A binder for this site on cellulose synthase operon protein C, from Gammaproteobacteria, had to fit a mostly helical surface where nonpolar side chains lie among acidic and basic ones. Covering the former risked burying the latter without partners. All the structures here, and every gain, loss or lack of change, were estimated by computation rather than measured.

Target sequence: MSARQDDSEAVGALGQAYSQRGDRARAVAQFEKALAMAPHSSSRDKWESLLKVNRYWLLIQQGDAALKANNLAQAERFYQQARAVDNTDSYAVLGLGGCGDGAQR

Starting nanobody: QVQLQESGGGVVGPGGSLRLACAFSGRTDSLYSVAWFRQTPGEERDFVAAILLLVDIPSYGDFVEGRFTITRDNAKNTVNLQMNFLKPEDTADYYCAAISYSSSGGSYDYWGQGTQVTVSS

Folding the sequences together gives this model.
């Protein structure tokens, strides 16, 4: 096993720890780094799955914060970006519905 | 479609500094992350640094050892790599790459053409 592979497992483990603590942004950064360091790792599928989940919820959190601040245009952009990450979850769609109410003309 | 263009490469002595820029154009609102890789002839590409565009959180390859800083310039749609305390082993072609929101994982969808950095006495 190459030194790059060993280092990547430590990075992935750190990503999991950030995810468990609710630090979505740092989790995303660590999983992206692990995949960049070791694109053929046996852990690739696990890291890609965790990356997708944390990317999605990071964008949802940003959308929710923008919505709470009444920044409907920004909230809409974040929810649309979340749908690009995972278009099967209803949370982003419900958020866009809330933004559309304020943007209706 | 997104286009990436690197600039700022050149020749510098050991201990010197260079600042690389990655300009991105096209559907840039689709980008989630931008990264730098480097490659020497006959070697695999090495991860140098990345930045999450949403929150400006950087990450670095271990060999960077605090010498490089990646930053985003929103006004210019650029990501910069400040490289300080350069060593001969930093000599490589440096590539900018990007991940879109629709990417299926950790694969970089877009790549620039590269810029050469040479560190020699």

Residues are numbered sequentially along each chain, not by an antibody scheme. Every substitution was made in the nanobody and compared with the baseline, the best design up to that point.

Trial 1 changed glycine 105 to aspartate and tyrosine 108 to leucine, both in CDR3. The Gly105 backbone had hydrogen-bonded to target Arg55, while Tyr108 only grazed target Ala36. The predicted loss was large, with no reliable pose. An aspartate may have crowded the backbone contact, but neither substitution was tested alone.

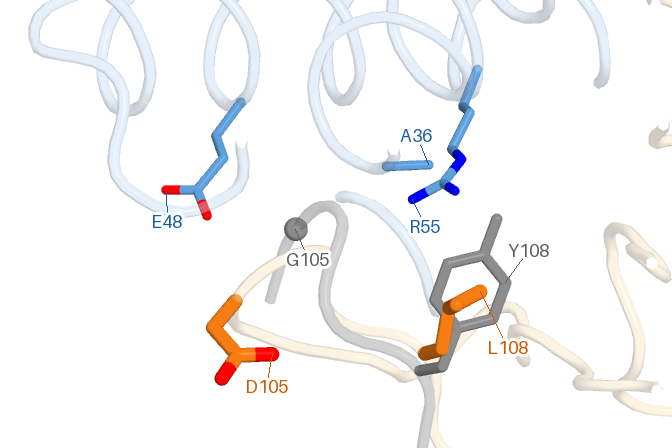
Glycine 105 to aspartate and tyrosine 108 to leucine near target Ala36, Glu48 and Arg55, with old side chains gray, new ones orange and target residues blue. Dashes in these pictures mark polar contacts in a single prediction; the description keeps to bonds found in a majority of the models.

Trial 2 took leucine 52 to lysine in CDR2 and tyrosine 101 to phenylalanine in CDR3. Leu52 had rested on target Val28 and Ala29; Tyr101 had lain against target Leu59 and Gln81, hydrogen-bonding to the latter. The modelled interaction got far weaker, and the nanobody could not be placed confidently. Burying a charge on a nonpolar patch was a plausible cause.

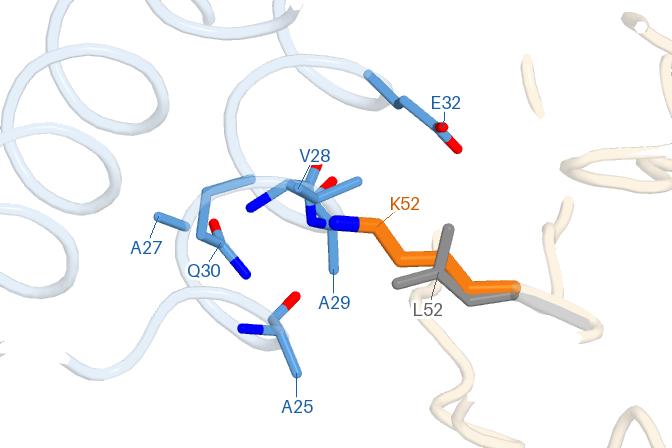
Leucine 52 to lysine, overlaid on the earlier pose near target Ala25, Val28 and Ala29.

In CDR1, trial 3 changed tyrosine 32 to phenylalanine and serine 33 to asparagine. Tyr32 had leaned on target Arg55 and Leu59, and Ser33 had hydrogen-bonded to target Glu32. Predicted binding improved, and the pair entered the baseline. Phe32 additionally reached target Val28, Asn33 kept the bond while packing against Glu32, and nanobody Val55 met target Ala25. A ring without a hydroxyl may have suited its largely nonpolar neighbours better.

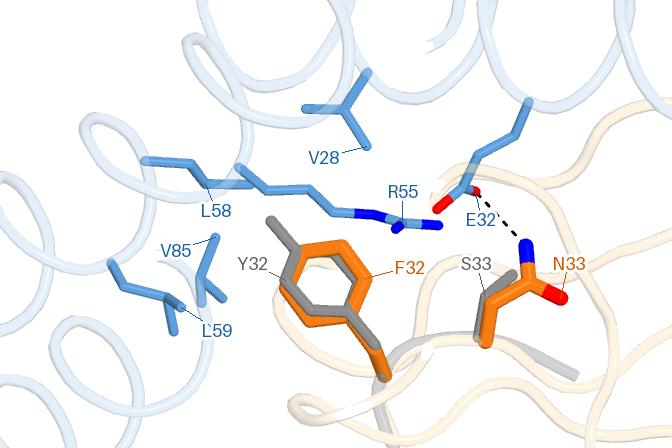
Tyrosine 32 to phenylalanine and serine 33 to asparagine beside target Val28, Glu32, Arg55 and Leu59.

Trial 4 combined aspartate 29 to glutamate in CDR1 with serine 59 to alanine in CDR2. Asp29 had made a backbone hydrogen bond to target Gln81, and Ser59 had touched target Lys33. The pair was predicted to destabilize the complex severely, leaving no dependable pose. The contacts did not explain why such mild changes cost so much.

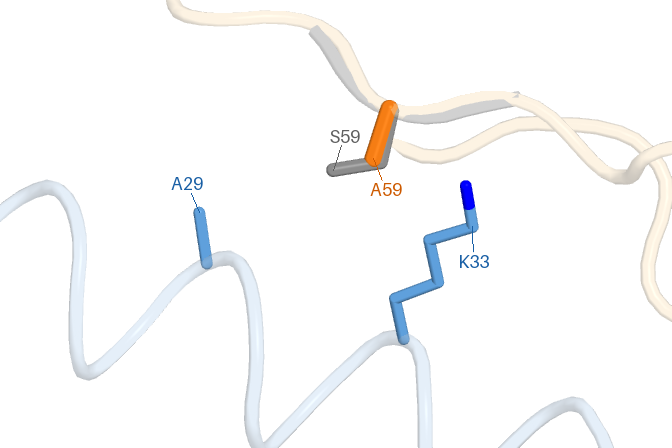
Serine 59 to alanine, overlaid on the earlier pose near target Ala29 and Lys33.

Trial 5 changed asparagine 33 to lysine and, in CDR3, serine 102 to methionine. Asn33 had been bonded to target Glu32, whereas Ser102 merely brushed target Ala84. Predicted binding fell sharply, and no trustworthy pose emerged. Lysine could in principle pair with the glutamate, but may have been too long for the space.

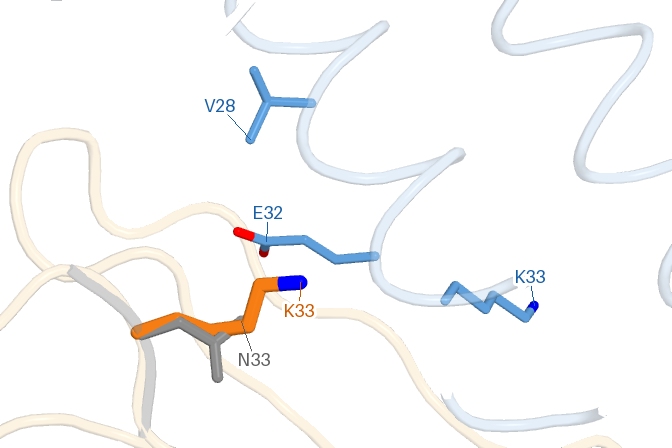
Asparagine 33 to lysine, overlaid on the earlier pose near target Val28, Glu32 and Lys33.

Trial 6 paired asparagine 33 to lysine with isoleucine 99 to arginine. Besides Asn33's bond to target Glu32, this involved CDR3 Ile99's light contact with target Glu32 and Arg55. A large predicted loss followed, again without a reliable pose. Lys33, shared with the previous trial, was the likelier culprit.

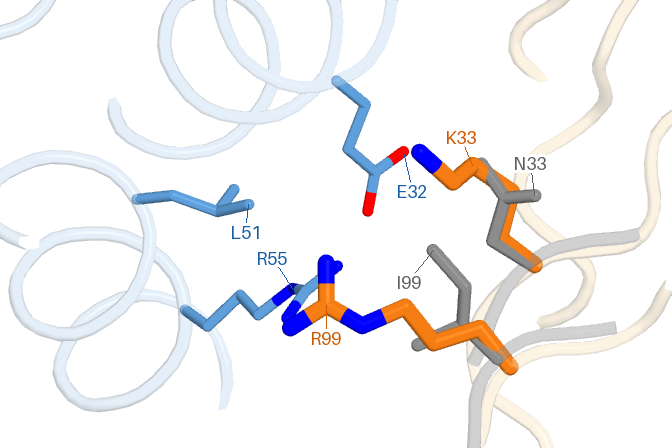
Asparagine 33 to lysine and isoleucine 99 to arginine, overlaid on the earlier pose near target Glu32, Leu51 and Arg55.

Trial 7 changed phenylalanine 32 to methionine and asparagine 33 to arginine. The ring had covered target Val28, Arg55 and Leu59, next to the asparagine's bond with target Glu32. The modelled interaction became much weaker and its pose uncertain. Every long, basic residue tried at 33 had now accompanied a large loss, suggesting that size outweighed charge complementarity.

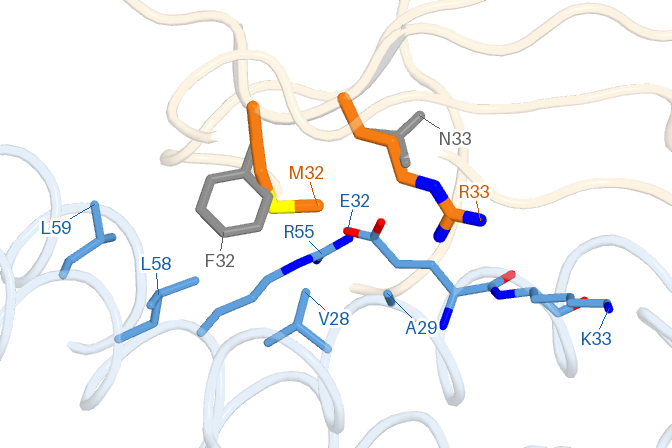
Phenylalanine 32 to methionine and asparagine 33 to arginine, overlaid on the earlier pose near target Val28, Glu32, Arg55 and Leu59.

Trial 8 took phenylalanine 32 to serine and isoleucine 99 to arginine. Phe32 had packed against target Val28, Arg55 and Leu59, and Ile99 had skimmed target Glu32 and Arg55. Predicted binding was reduced. Ser32 hydrogen-bonded to Arg55, but Arg99 put a positive charge beside that same arginine, and repulsion probably contributed. Nanobody Gly105 lost its backbone bond, and Asn33 and Val55 their packing.

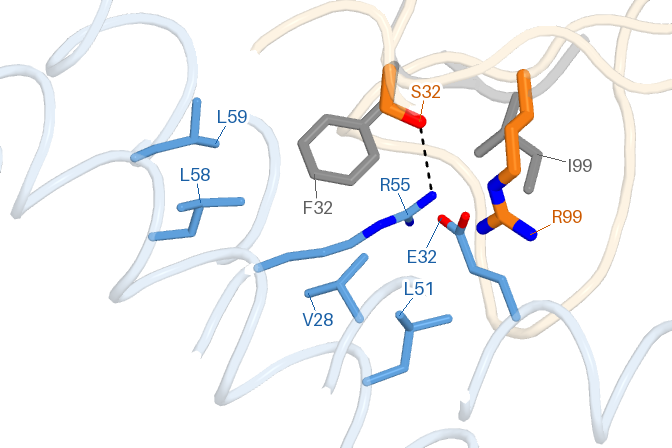
Phenylalanine 32 to serine and isoleucine 99 to arginine around target Val28, Glu32, Arg55 and Leu59.

Trial 9 made one substitution, asparagine 33 to serine, where the amide had both bonded to and packed against target Glu32. This was predicted to stabilize the complex and was carried forward. Serine kept the hydrogen bond, although that packing and nanobody Val55's contact with target Ala25 disappeared. The smaller donor apparently fitted better. Since only Phe32 now differed from the start, it could be credited with the earlier gain.

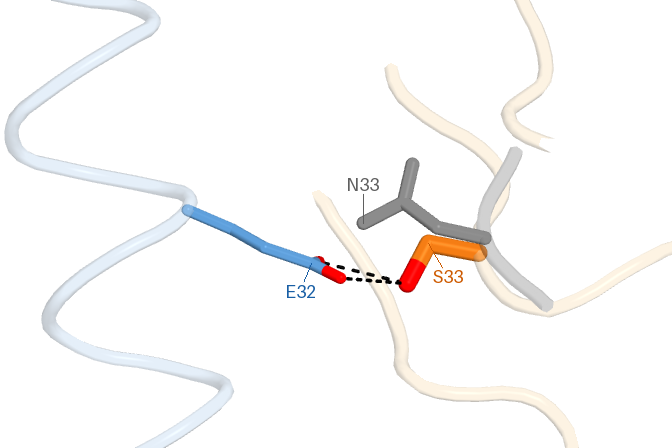
Asparagine 33 to serine beside target Glu32.

Trial 10 changed leucine 52 to alanine and isoleucine 99 to valine. Leu52 had sat on target Ala25 and Val28, with Ile99 at the edge of target Glu32 and Arg55. The result was a large predicted loss. Ala52 made no stable contact and Val99 only grazed Arg55, though nanobody Val55 regained Ala25. Together with trial 2, this suggested that position 52 needed nonpolar bulk, although it was never changed alone.

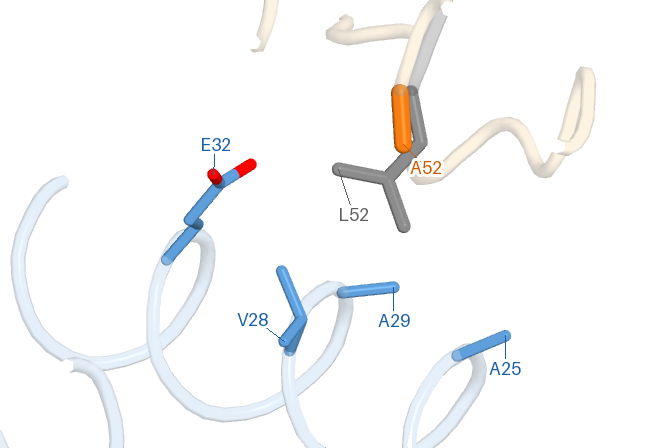
Leucine 52 to alanine near target Ala25, Val28 and Ala29.

Trial 11 changed serine 30 to aspartate in CDR1 and tyrosine 101 to glycine. Ser30 had lacked a lasting target contact, while Tyr101 had packed against target Leu59 and Gln81. The modelled interaction got stronger, and both substitutions joined the baseline. Asp30 only brushed Gln81, and Gly101 only brushed target Ala84. These contacts did not explain the gain, but the large ring appeared dispensable.

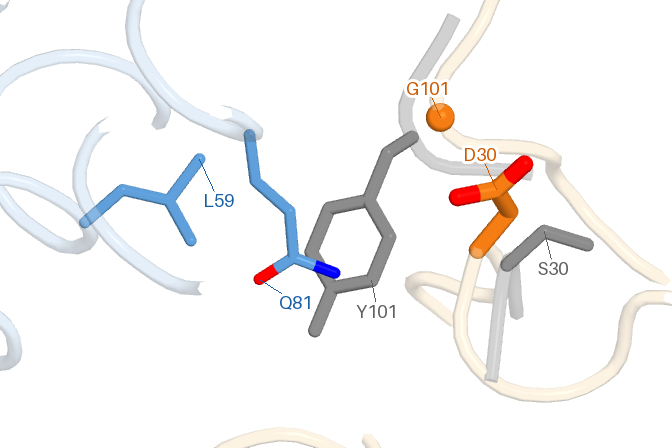
Serine 30 to aspartate and tyrosine 101 to glycine near target Leu59 and Gln81.

Trial 12 changed phenylalanine 32 to alanine, removing a ring from target Arg55 and Leu59. Predicted binding was essentially unchanged, and the baseline kept Phe32. Ala32 made no steady contact, but nanobody Ser104 settled against target Lys52 and Val85, perhaps compensating.

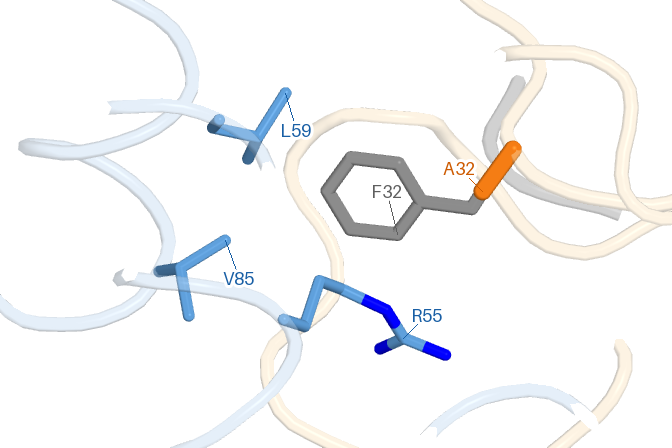
Phenylalanine 32 to alanine near target Arg55, Leu59 and Val85.

Trial 13 took leucine 54 to serine in CDR2, where the leucine had nestled among target Leu58, Leu59, Gln62 and Phe78. The modelled interaction stayed about level, so Leu54 remained. Ser54 only skimmed Gln62 and Phe78. New packing of nanobody Leu52 on target Ala29, and of Ser104 on target Val85, may have offset the vacancy.

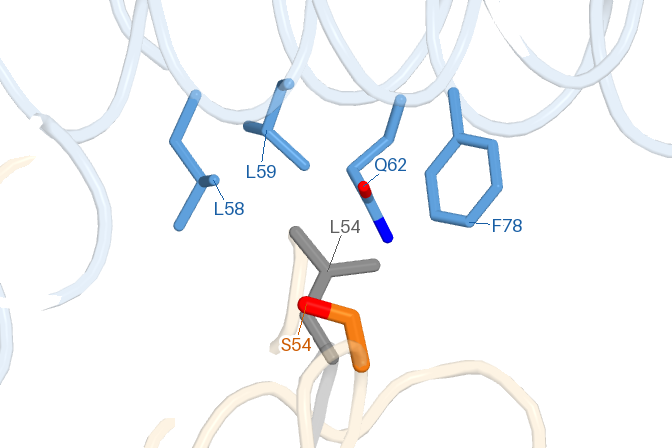
Leucine 54 to serine among target Leu58, Leu59, Gln62 and Phe78.

Trial 14 changed glycine 105 to threonine and glycine 106 to arginine. Their backbones had hydrogen-bonded to target Arg55 and Glu48, respectively. Predicted binding was greatly reduced. Yet Thr105 kept its bond, Arg106 exchanged its backbone bond for packing and a salt bridge with Glu48, and nanobody Phe32 and Ser100 gained contacts. The loss may have reflected strain in a loop shaped by glycines, which contacts alone would not reveal.

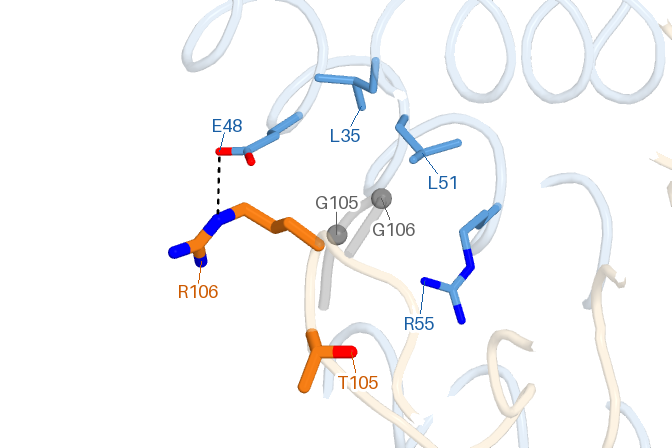
Glycine 105 to threonine and glycine 106 to arginine near target Glu48, Leu51 and Arg55.

Trial 15 combined glycine 101 to tyrosine with glycine 105 to alanine. Gly101 had grazed target Ala84, and Gly105 had bonded to target Arg55. There was no clear predicted gain or loss, and the baseline stood. Tyr101 packed against target Gln81, and Ala105 traded the bond for contact with target Leu51. Nanobody Leu52 gained target Ala29 while Phe32 lost target Leu59, so the exchanges may have balanced.

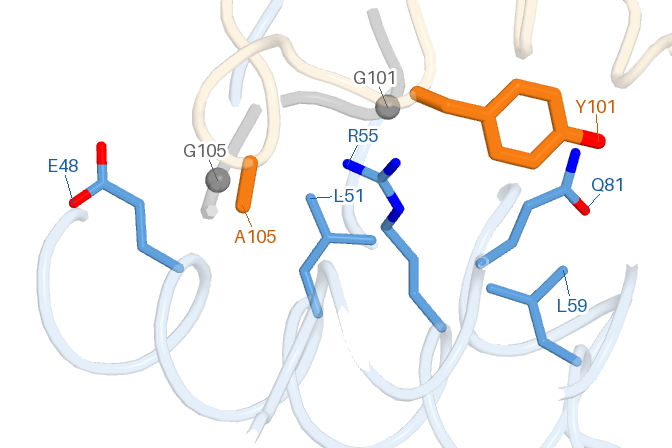
Glycine 101 to tyrosine and glycine 105 to alanine near target Leu51, Arg55 and Gln81.

Trial 16 joined leucine 54 to serine with glycine 101 to tyrosine. Leu54 had filled the patch around target Leu58 and Phe78, and Gly101 had lightly touched target Ala84. The pair was predicted to destabilize the complex. Ser54 hydrogen-bonded to target Gln62, and Tyr101 regained target Leu59 and its bond to Gln81. These contacts apparently could not replace the leucine's packing in this combination.

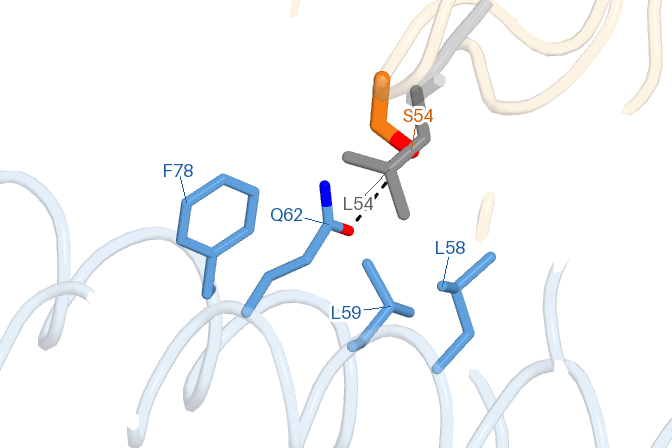
Leucine 54 to serine beside target Leu58, Leu59, Gln62 and Phe78.

Trial 17 paired leucine 54 to serine with glycine 105 to alanine, at the positions that had engaged the target's Leu58 patch and Arg55. The modelled interaction weakened. Ser54 barely reached target Gln62, and Ala105 lay against target Leu51 and Lys52 without the backbone bond. Nanobody Phe32 gained target Leu58, and Ser100 bonded to Arg55. Losing Leu54 thus seemed tolerable alone but costly alongside either change in CDR3.

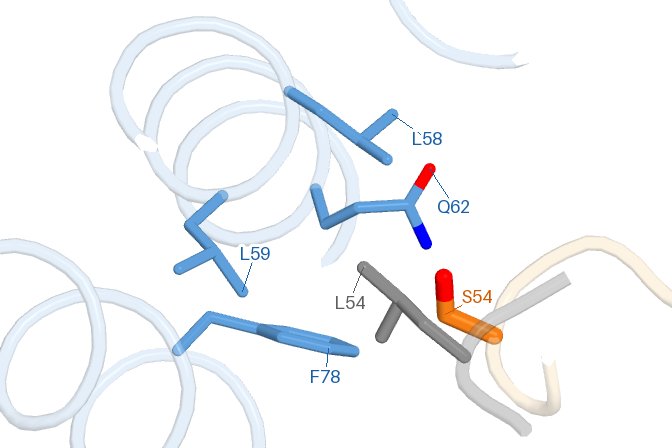
Leucine 54 to serine near target Leu58, Gln62 and Phe78.

The best design was that of trial 11. It carried serine 30 to aspartate, tyrosine 32 to phenylalanine and tyrosine 101 to glycine, with a confidently modelled interface and predicted binding far better than at the start.

Final nanobody: QVQLQESGGGVVGPGGSLRLACAFSGRTDDLFSVAWFRQTPGEERDFVAAILLLVDIPSYGDFVEGRFTITRDNAKNTVNLQMNFLKPEDTADYYCAAISGSSSGGSYDYWGQGTQVTVSS

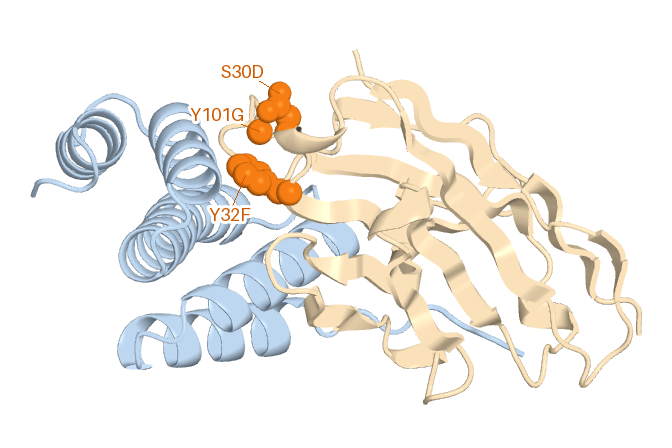
The final complex, with the target pale blue, the nanobody pale orange and side chains that differ from the start as orange spheres.

Against this target, the predictions favored nonpolar bulk at nanobody position 52, over target Ala25 and Val28, and a small hydrogen-bond donor at 33, facing target Glu32. They preferred phenylalanine to tyrosine at 32 and supported keeping Leu54 on the patch around target Leu58 and Phe78, though either could be trimmed alone. In CDR3 they favored Ile99, Gly101 together with CDR1 Asp30, and glycines at 105 and 106, whose backbones bonded to target Arg55 and Glu48.

Untested contacts completed the modelled interface: framework Phe37 and Phe47 around target Ala36, Asp46 with target Arg4, the Tyr60 backbone with target Lys33, Ile57 with target Ala25, and Ser107 with target Arg44. The predictions, mostly from paired substitutions, argued against long basic residues at 33, a charged or tiny residue at 52, positive charge at 99 beside target Arg55, and bulky replacements for the glycines at 105 and 106, even when a salt bridge formed.